# A minibinder against a Chloroflexota DUF503 protein

The binder covered a surface formed mostly by β-strands on its target, a DUF503 domain-containing protein from a Chloroflexota bacterium. Small and hydrophobic side chains made up much of this surface, with charged ones around it. The 92-residue binder met it with four strands of its own. Every structure and binding effect described here was predicted by computation, and none was measured.

Target sequence: MFVACLRLTLAMPENESLKGKRAVVHRLRDRVRQRFPVAVAEIESLDDRRLATIGVACVSNNAAHGHAVLMSIRDFVEDLRLDAELRDVETESLQAF

Starting binder sequence: GSEVEFLNVDEDGISEKDLKKIEKIVERLEKVAEEKGIEEYKIMALAFKNKSGSFIIIVFLARKDPETGEYSVVAAGAVQAELSDEAVRRNQ

Each variant carried one substitution and was compared with the working design, the best-ranked sequence up to that point.

## Binder strands 2 and 3 near target Cys5 and Ile43

Ile56Val shortened a side chain on binder strand 3 that rested against target Ile43. Predicted binding was stronger, and this variant became the working design. Valine kept the Ile43 contact, while binder Val73 gained a backbone-to-backbone hydrogen bond with target Pro37. The smaller side chain may have let the two proteins settle together differently.

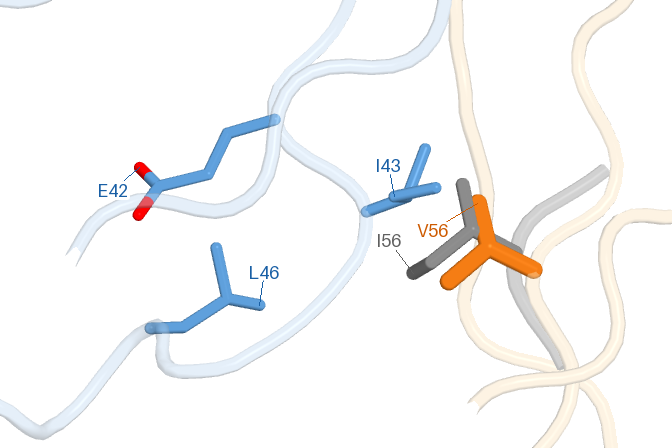
Ile56Val near target Glu42, Ile43 and Leu46, with the old side chain in gray, the new one in orange and target residues in blue. These views use one predicted model apiece and draw its polar contacts as dashes; a bond that most other predictions lack is treated as absent in the text.

Phe48Tyr added a hydroxyl to the strand 2 ring that lay against target Cys5, Ile43 and Gly55. The variant ranked far worse and was dropped. No reliable bound arrangement emerged, so any explanation was tentative, but this largely nonpolar site may have offered neither room nor a partner for a hydroxyl.

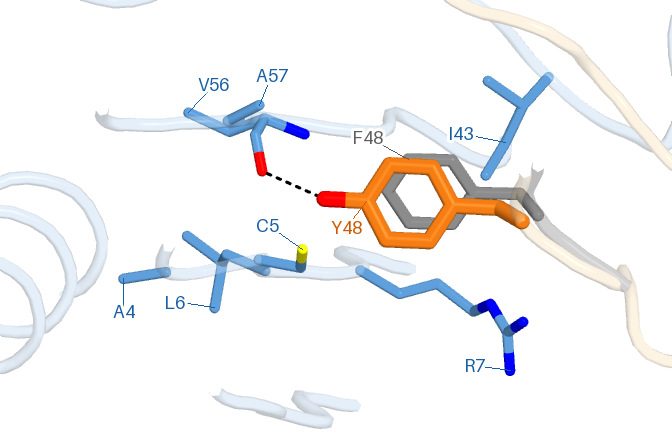
Phe48Tyr among target residues including Cys5, Arg7 and Ile43.

Phe48Val replaced the same ring with a small branched side chain. Predicted affinity decreased sharply, and the binder could not be placed with confidence. Glycine has no side chain, so target Gly55 probably left a hollow that phenylalanine filled and valine could not.

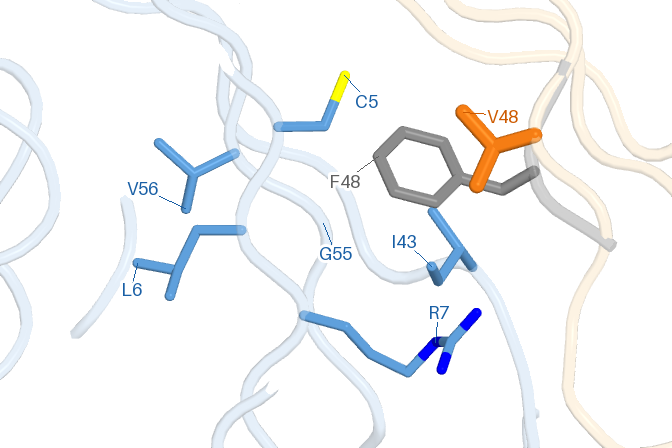
Phe48Val near target Cys5, Ile43 and Gly55.

Phe48Asn put a polar amide at that site. This was predicted to be severely damaging, again with an uncertain binding position. Together, the substitutions suggested that the site needed both the bulk and the nonpolar character of Phe48, which stayed.

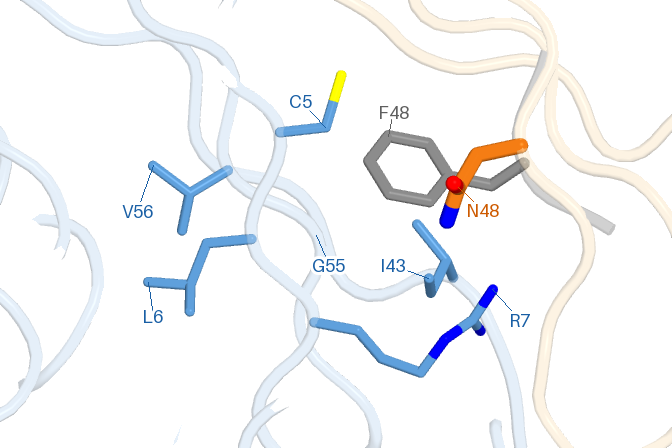
Phe48Asn, overlaid on the working design's pose, near target Cys5, Ile43 and Gly55.

Leu46Phe enlarged a neighboring strand 2 residue that touched target Cys5. Predicted binding was much weaker, and leucine was retained. The model gave no dependable complex; a rigid ring may have fitted poorly in the space leucine occupied.

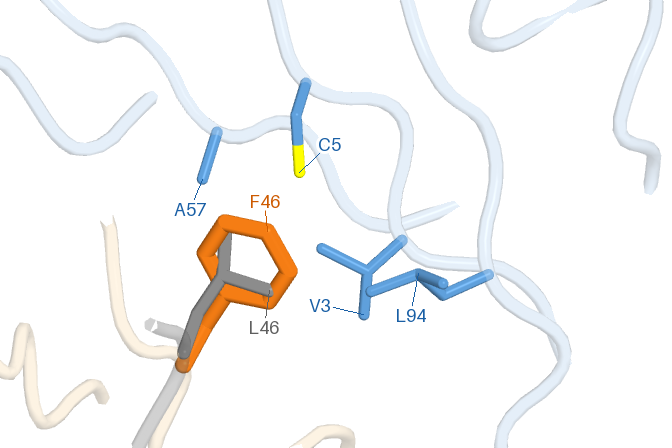
Leu46Phe near target Val3, Cys5, Ala57 and Leu94.

## Binder strand 2 near target Arg7 and Glu44

Asn50Asp introduced a negative charge where, in the working design, asparagine lay against target Glu44 and hydrogen-bonded to target Arg7 and the backbone of Ile43. The substitution was predicted to be tolerated, ranking about the same, and was not adopted. Aspartate still touched Glu44 but lost the hydrogen bonds, which suggested that they contributed little.

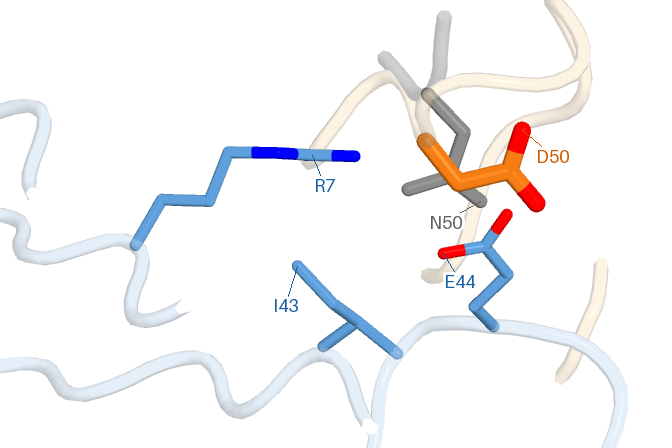
Asn50Asp beside target Arg7, Ile43 and Glu44.

## Binder strands 1 and 3 around target Val3 and Ala57

Phe60Leu removed a strand 3 ring that spanned target Val3, Ala39, Ala57 and Val59. Predicted affinity decreased, so phenylalanine stayed. Leucine reached only Val59. Binder Leu46 also shifted from target Cys5 to Ala57 and Leu94, and binder Met44 met target Met1, but these adjustments apparently did not replace the ring's broad coverage.

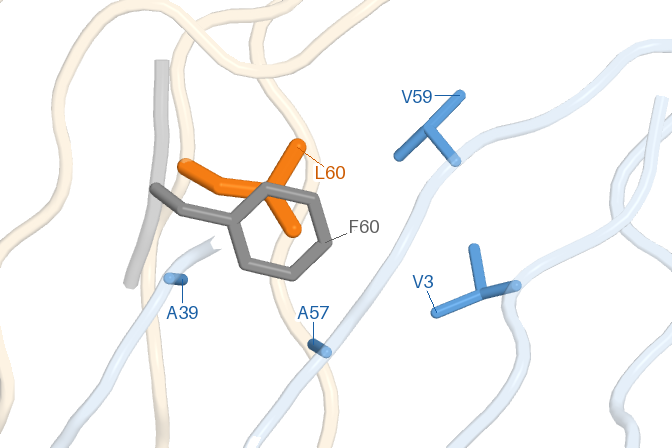
Phe60Leu over target Val3, Ala39, Ala57 and Val59.

Ile58Phe placed a ring on strand 3 where isoleucine touched target Ala41. It ranked far worse and was set aside. The ring reached target Ala39, Ala41, Ile43, Gly55 and Ala57, and binder Leu46 picked up target Leu94. However, binder Phe48 lost target Gly55, binder Tyr71 lost target Phe97, and the backbone bond to Pro37 disappeared. The added bulk seemed to win local contacts by displacing others.

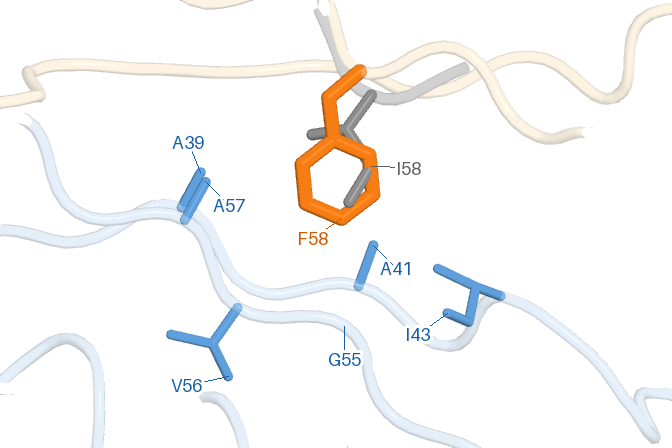
Ile58Phe among target residues including Ala39, Ala41, Ile43, Gly55 and Ala57.

Leu7Met exchanged a branched strand 1 side chain, in contact with target Val3 and Ala96, for a more flexible one. Predicted binding was weaker, and the working design was unchanged. Methionine kept the same partners and binder Met44 gained target Met1, so the contacts did not explain the decline.

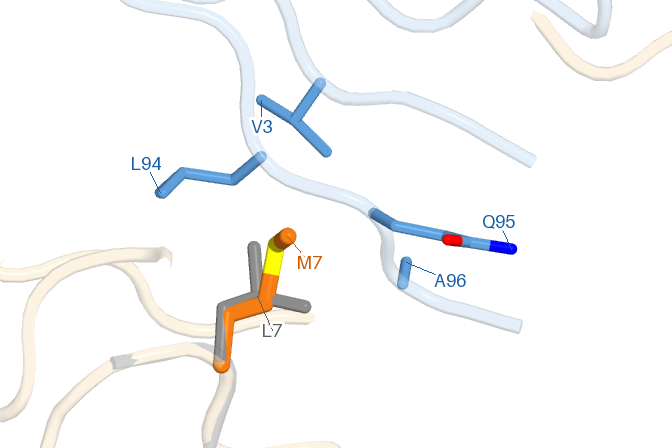
Leu7Met near target Val3, Leu94, Gln95 and Ala96.

## Binder strand 4 near target Pro37

Val73Glu brought a charge to a strand 4 residue that lay against target Val38 and Ala39 and made the backbone bond to Pro37. The prediction was for much weaker binding, and valine remained. No trustworthy pose was found. Burying a carboxylate against these nonpolar residues would probably have been costly.

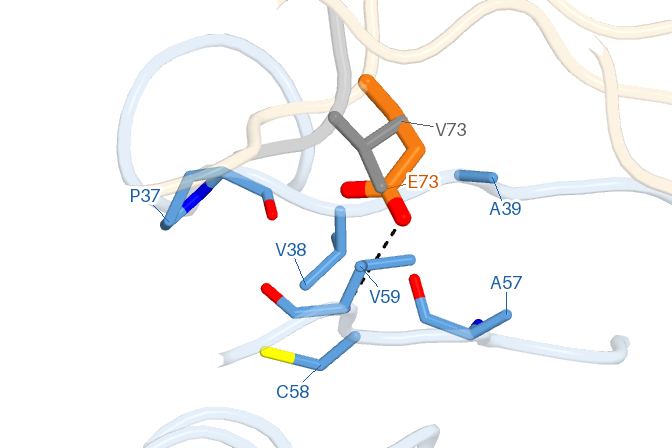
Val73Glu near target Pro37, Val38, Ala39 and Val59.

## The center of the interface, from target Ile43 to Val3

Val56Phe put a large aromatic group in place of the binder valine touching target Ile43. The variant ranked far worse and was discarded, with its position on the target unresolved. Valine had outranked both isoleucine and phenylalanine here, consistent with limited room.

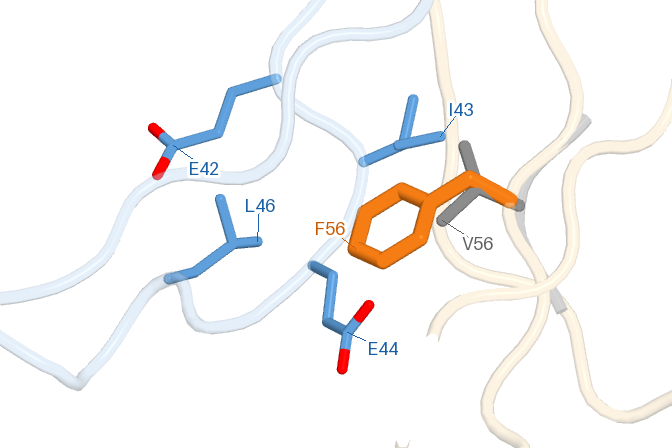
Val56Phe near target Glu42, Ile43, Glu44 and Leu46.

Phe60Asn swapped the ring covering target Val3, Ala39, Ala57 and Val59 for a short amide. Predicted affinity fell steeply, no convincing complex formed, and Phe60 was kept. Leucine's milder penalty suggested that both size and hydrophobicity mattered at this position.

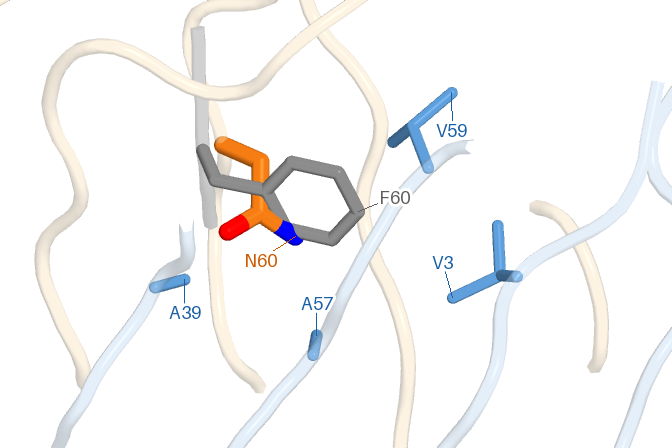
Phe60Asn, overlaid on the working design's pose, near target Val3, Ala39, Ala57 and Val59.

Leu46Thr made the binder residue against target Cys5 shorter and more polar. It was predicted to be highly damaging and was not carried forward. Threonine only grazed target Cys5, Ala57 and Leu94, although binder Met44 gained target Met1. Taken with the phenylalanine variant, this pointed to a site suited to a medium-sized aliphatic side chain.

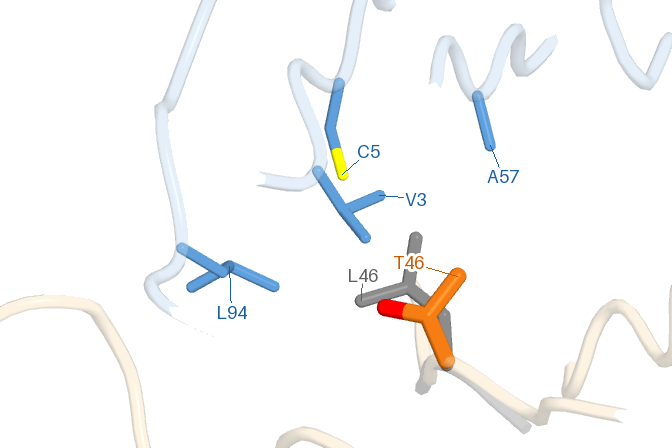
Leu46Thr near target Val3, Cys5, Ala57 and Leu94.

Leu7Phe enlarged the binder residue resting on target Val3 and Ala96. Predicted binding weakened greatly, so leucine stayed. The ring kept those partners, but binder Lys42 and Tyr71 lost target Phe97, and binder Phe60 lost target Ala57. New contacts, from binder Lys42 and Met44 to target Met1 and binder Leu46 to target Leu94, apparently did not compensate. Since methionine also ranked worse, leucine's shape may have mattered beyond its hydrophobicity.

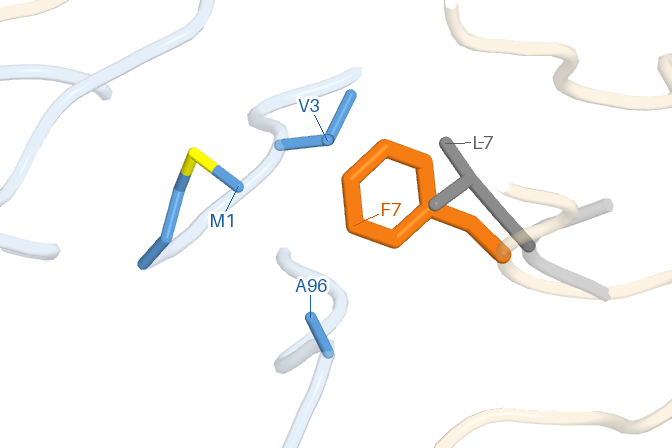
Leu7Phe near target Met1, Val3 and Ala96.

## Binder strand 4 over target Val38 and Ala39

Val73Tyr substituted a bulky ring for the valine that touched target Val38 and Ala39 and bonded to the Pro37 backbone. The variant ranked much worse and was rejected. Tyrosine contacted Pro37, Val38 and Ala39, but the backbone bond was gone. Binder Met44 gained target Met1, while binder Phe60 lost target Ala57 and binder Ala76 lost target Ala39. The ring may have propped the strand away from the target.

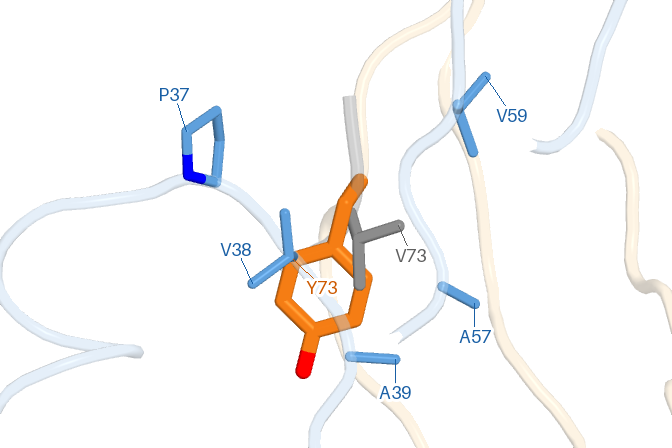
Val73Tyr near target Pro37, Val38, Ala39, Ala57 and Val59.

Val73Ala trimmed that same valine to a methyl group. Predicted affinity decreased greatly, no reliable pose was obtained, and Val73 stayed. Alanine could in principle make the same backbone bond, so the results at this position suggested that a snug nonpolar side chain was needed to hold the strand in place.

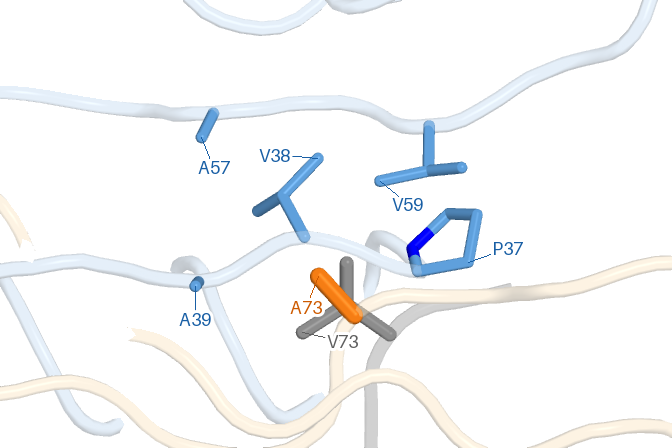
Val73Ala near target Pro37, Val38, Ala39, Ala57 and Val59.

## Binder strand 1 near target Phe97

Glu5Ile replaced a strand 1 glutamate that had no consistent contact with the target. It was predicted to be advantageous and joined Ile56Val in the working design. Isoleucine lay against target Phe97, probably extending the hydrophobic interface to a ring for which glutamate was a poor partner.

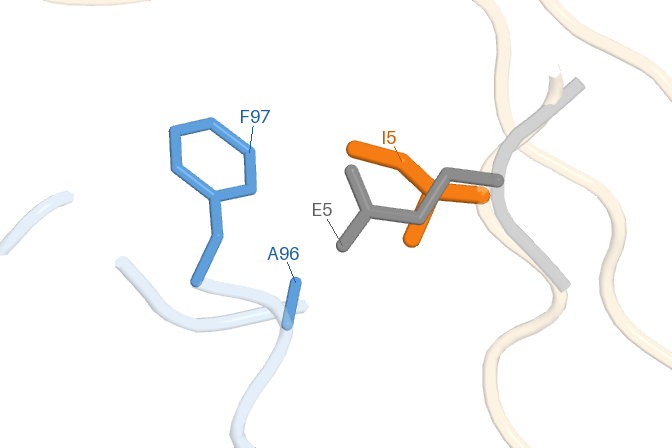
Glu5Ile beside target Ala96 and Phe97.

## Binder strand 4 along target Ala39 to Ile43

Ala78Leu lengthened a residue that only brushed target Ala41. The variant ranked worse, and alanine was retained. Leucine made merely glancing contact with target Ala41, Glu42 and Ile43, while binder Ala76 lost target Ala39 and binder Gln80 lost target Leu46. The extra bulk seemed to disturb its neighbors without finding a pocket.

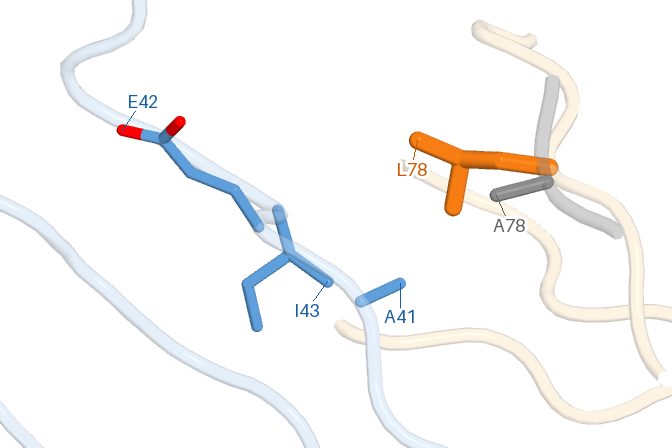
Ala78Leu near target Ala41, Glu42 and Ile43.

Ala76Asn introduced an amide where alanine touched target Ala39. Predicted affinity increased, and the substitution was carried forward. Asparagine preserved that contact and added a hydrogen bond to the backbone of target Val40. An available backbone group probably explained why a polar residue suited this spot.

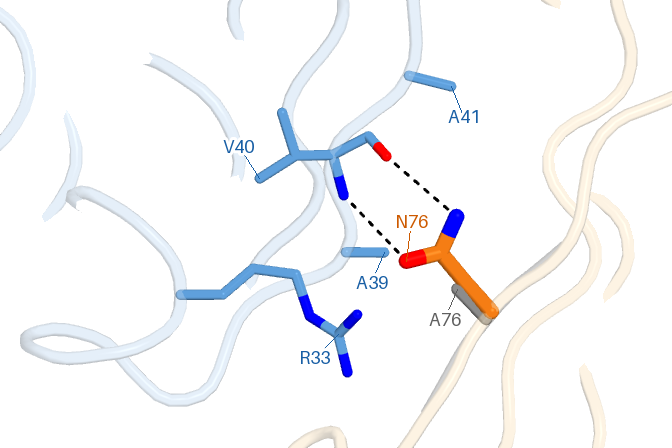
Ala76Asn near target Arg33, Ala39, Val40 and Ala41.

## The whole interface

The best design combined Glu5Ile, Ile56Val and Ala76Asn. It ranked far better than the starting binder, and its interface was predicted with confidence.

Final binder sequence: GSEVIFLNVDEDGISEKDLKKIEKIVERLEKVAEEKGIEEYKIMALAFKNKSGSFVIIVFLARKDPETGEYSVVANGAVQAELSDEAVRRNQ

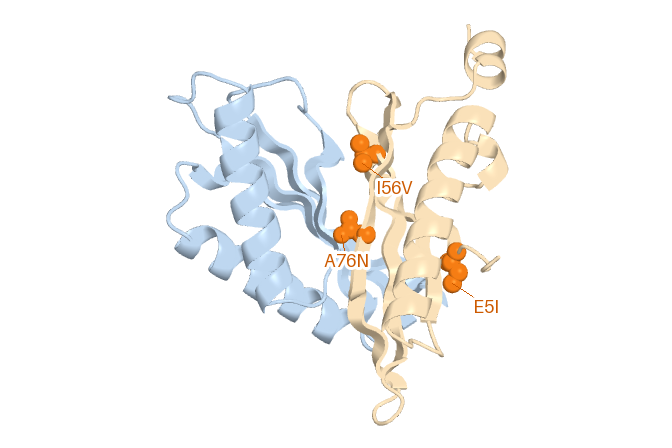
The final complex, with the target in pale blue, the binder in pale orange and the side chains that differ from the start as orange spheres.

The predictions favored a closely fitted hydrophobic core. Binder positions 48 and 60 preferred phenylalanine, the former over target Cys5, Ile43 and Gly55, and the latter over target Val3, Ala39 and Ala57. Around them, aliphatic binder residues did best: Leu7 against target Val3 and Ala96, Leu46 against Cys5, Val56 against Ile43, Ile58 against Ala41, and Val73 against Val38 and Ala39.

At the margins, the predictions favored isoleucine at binder position 5 to meet target Phe97, asparagine at 76 to bond with the target's Val40 backbone, and alanine over leucine at 78. Binder position 50 accepted either asparagine or aspartate. They argued against aromatic rings at binder positions 7, 46, 56, 58 and 73, against shrinking Leu46, Phe48, Phe60 or Val73, and against polar or charged groups in the core.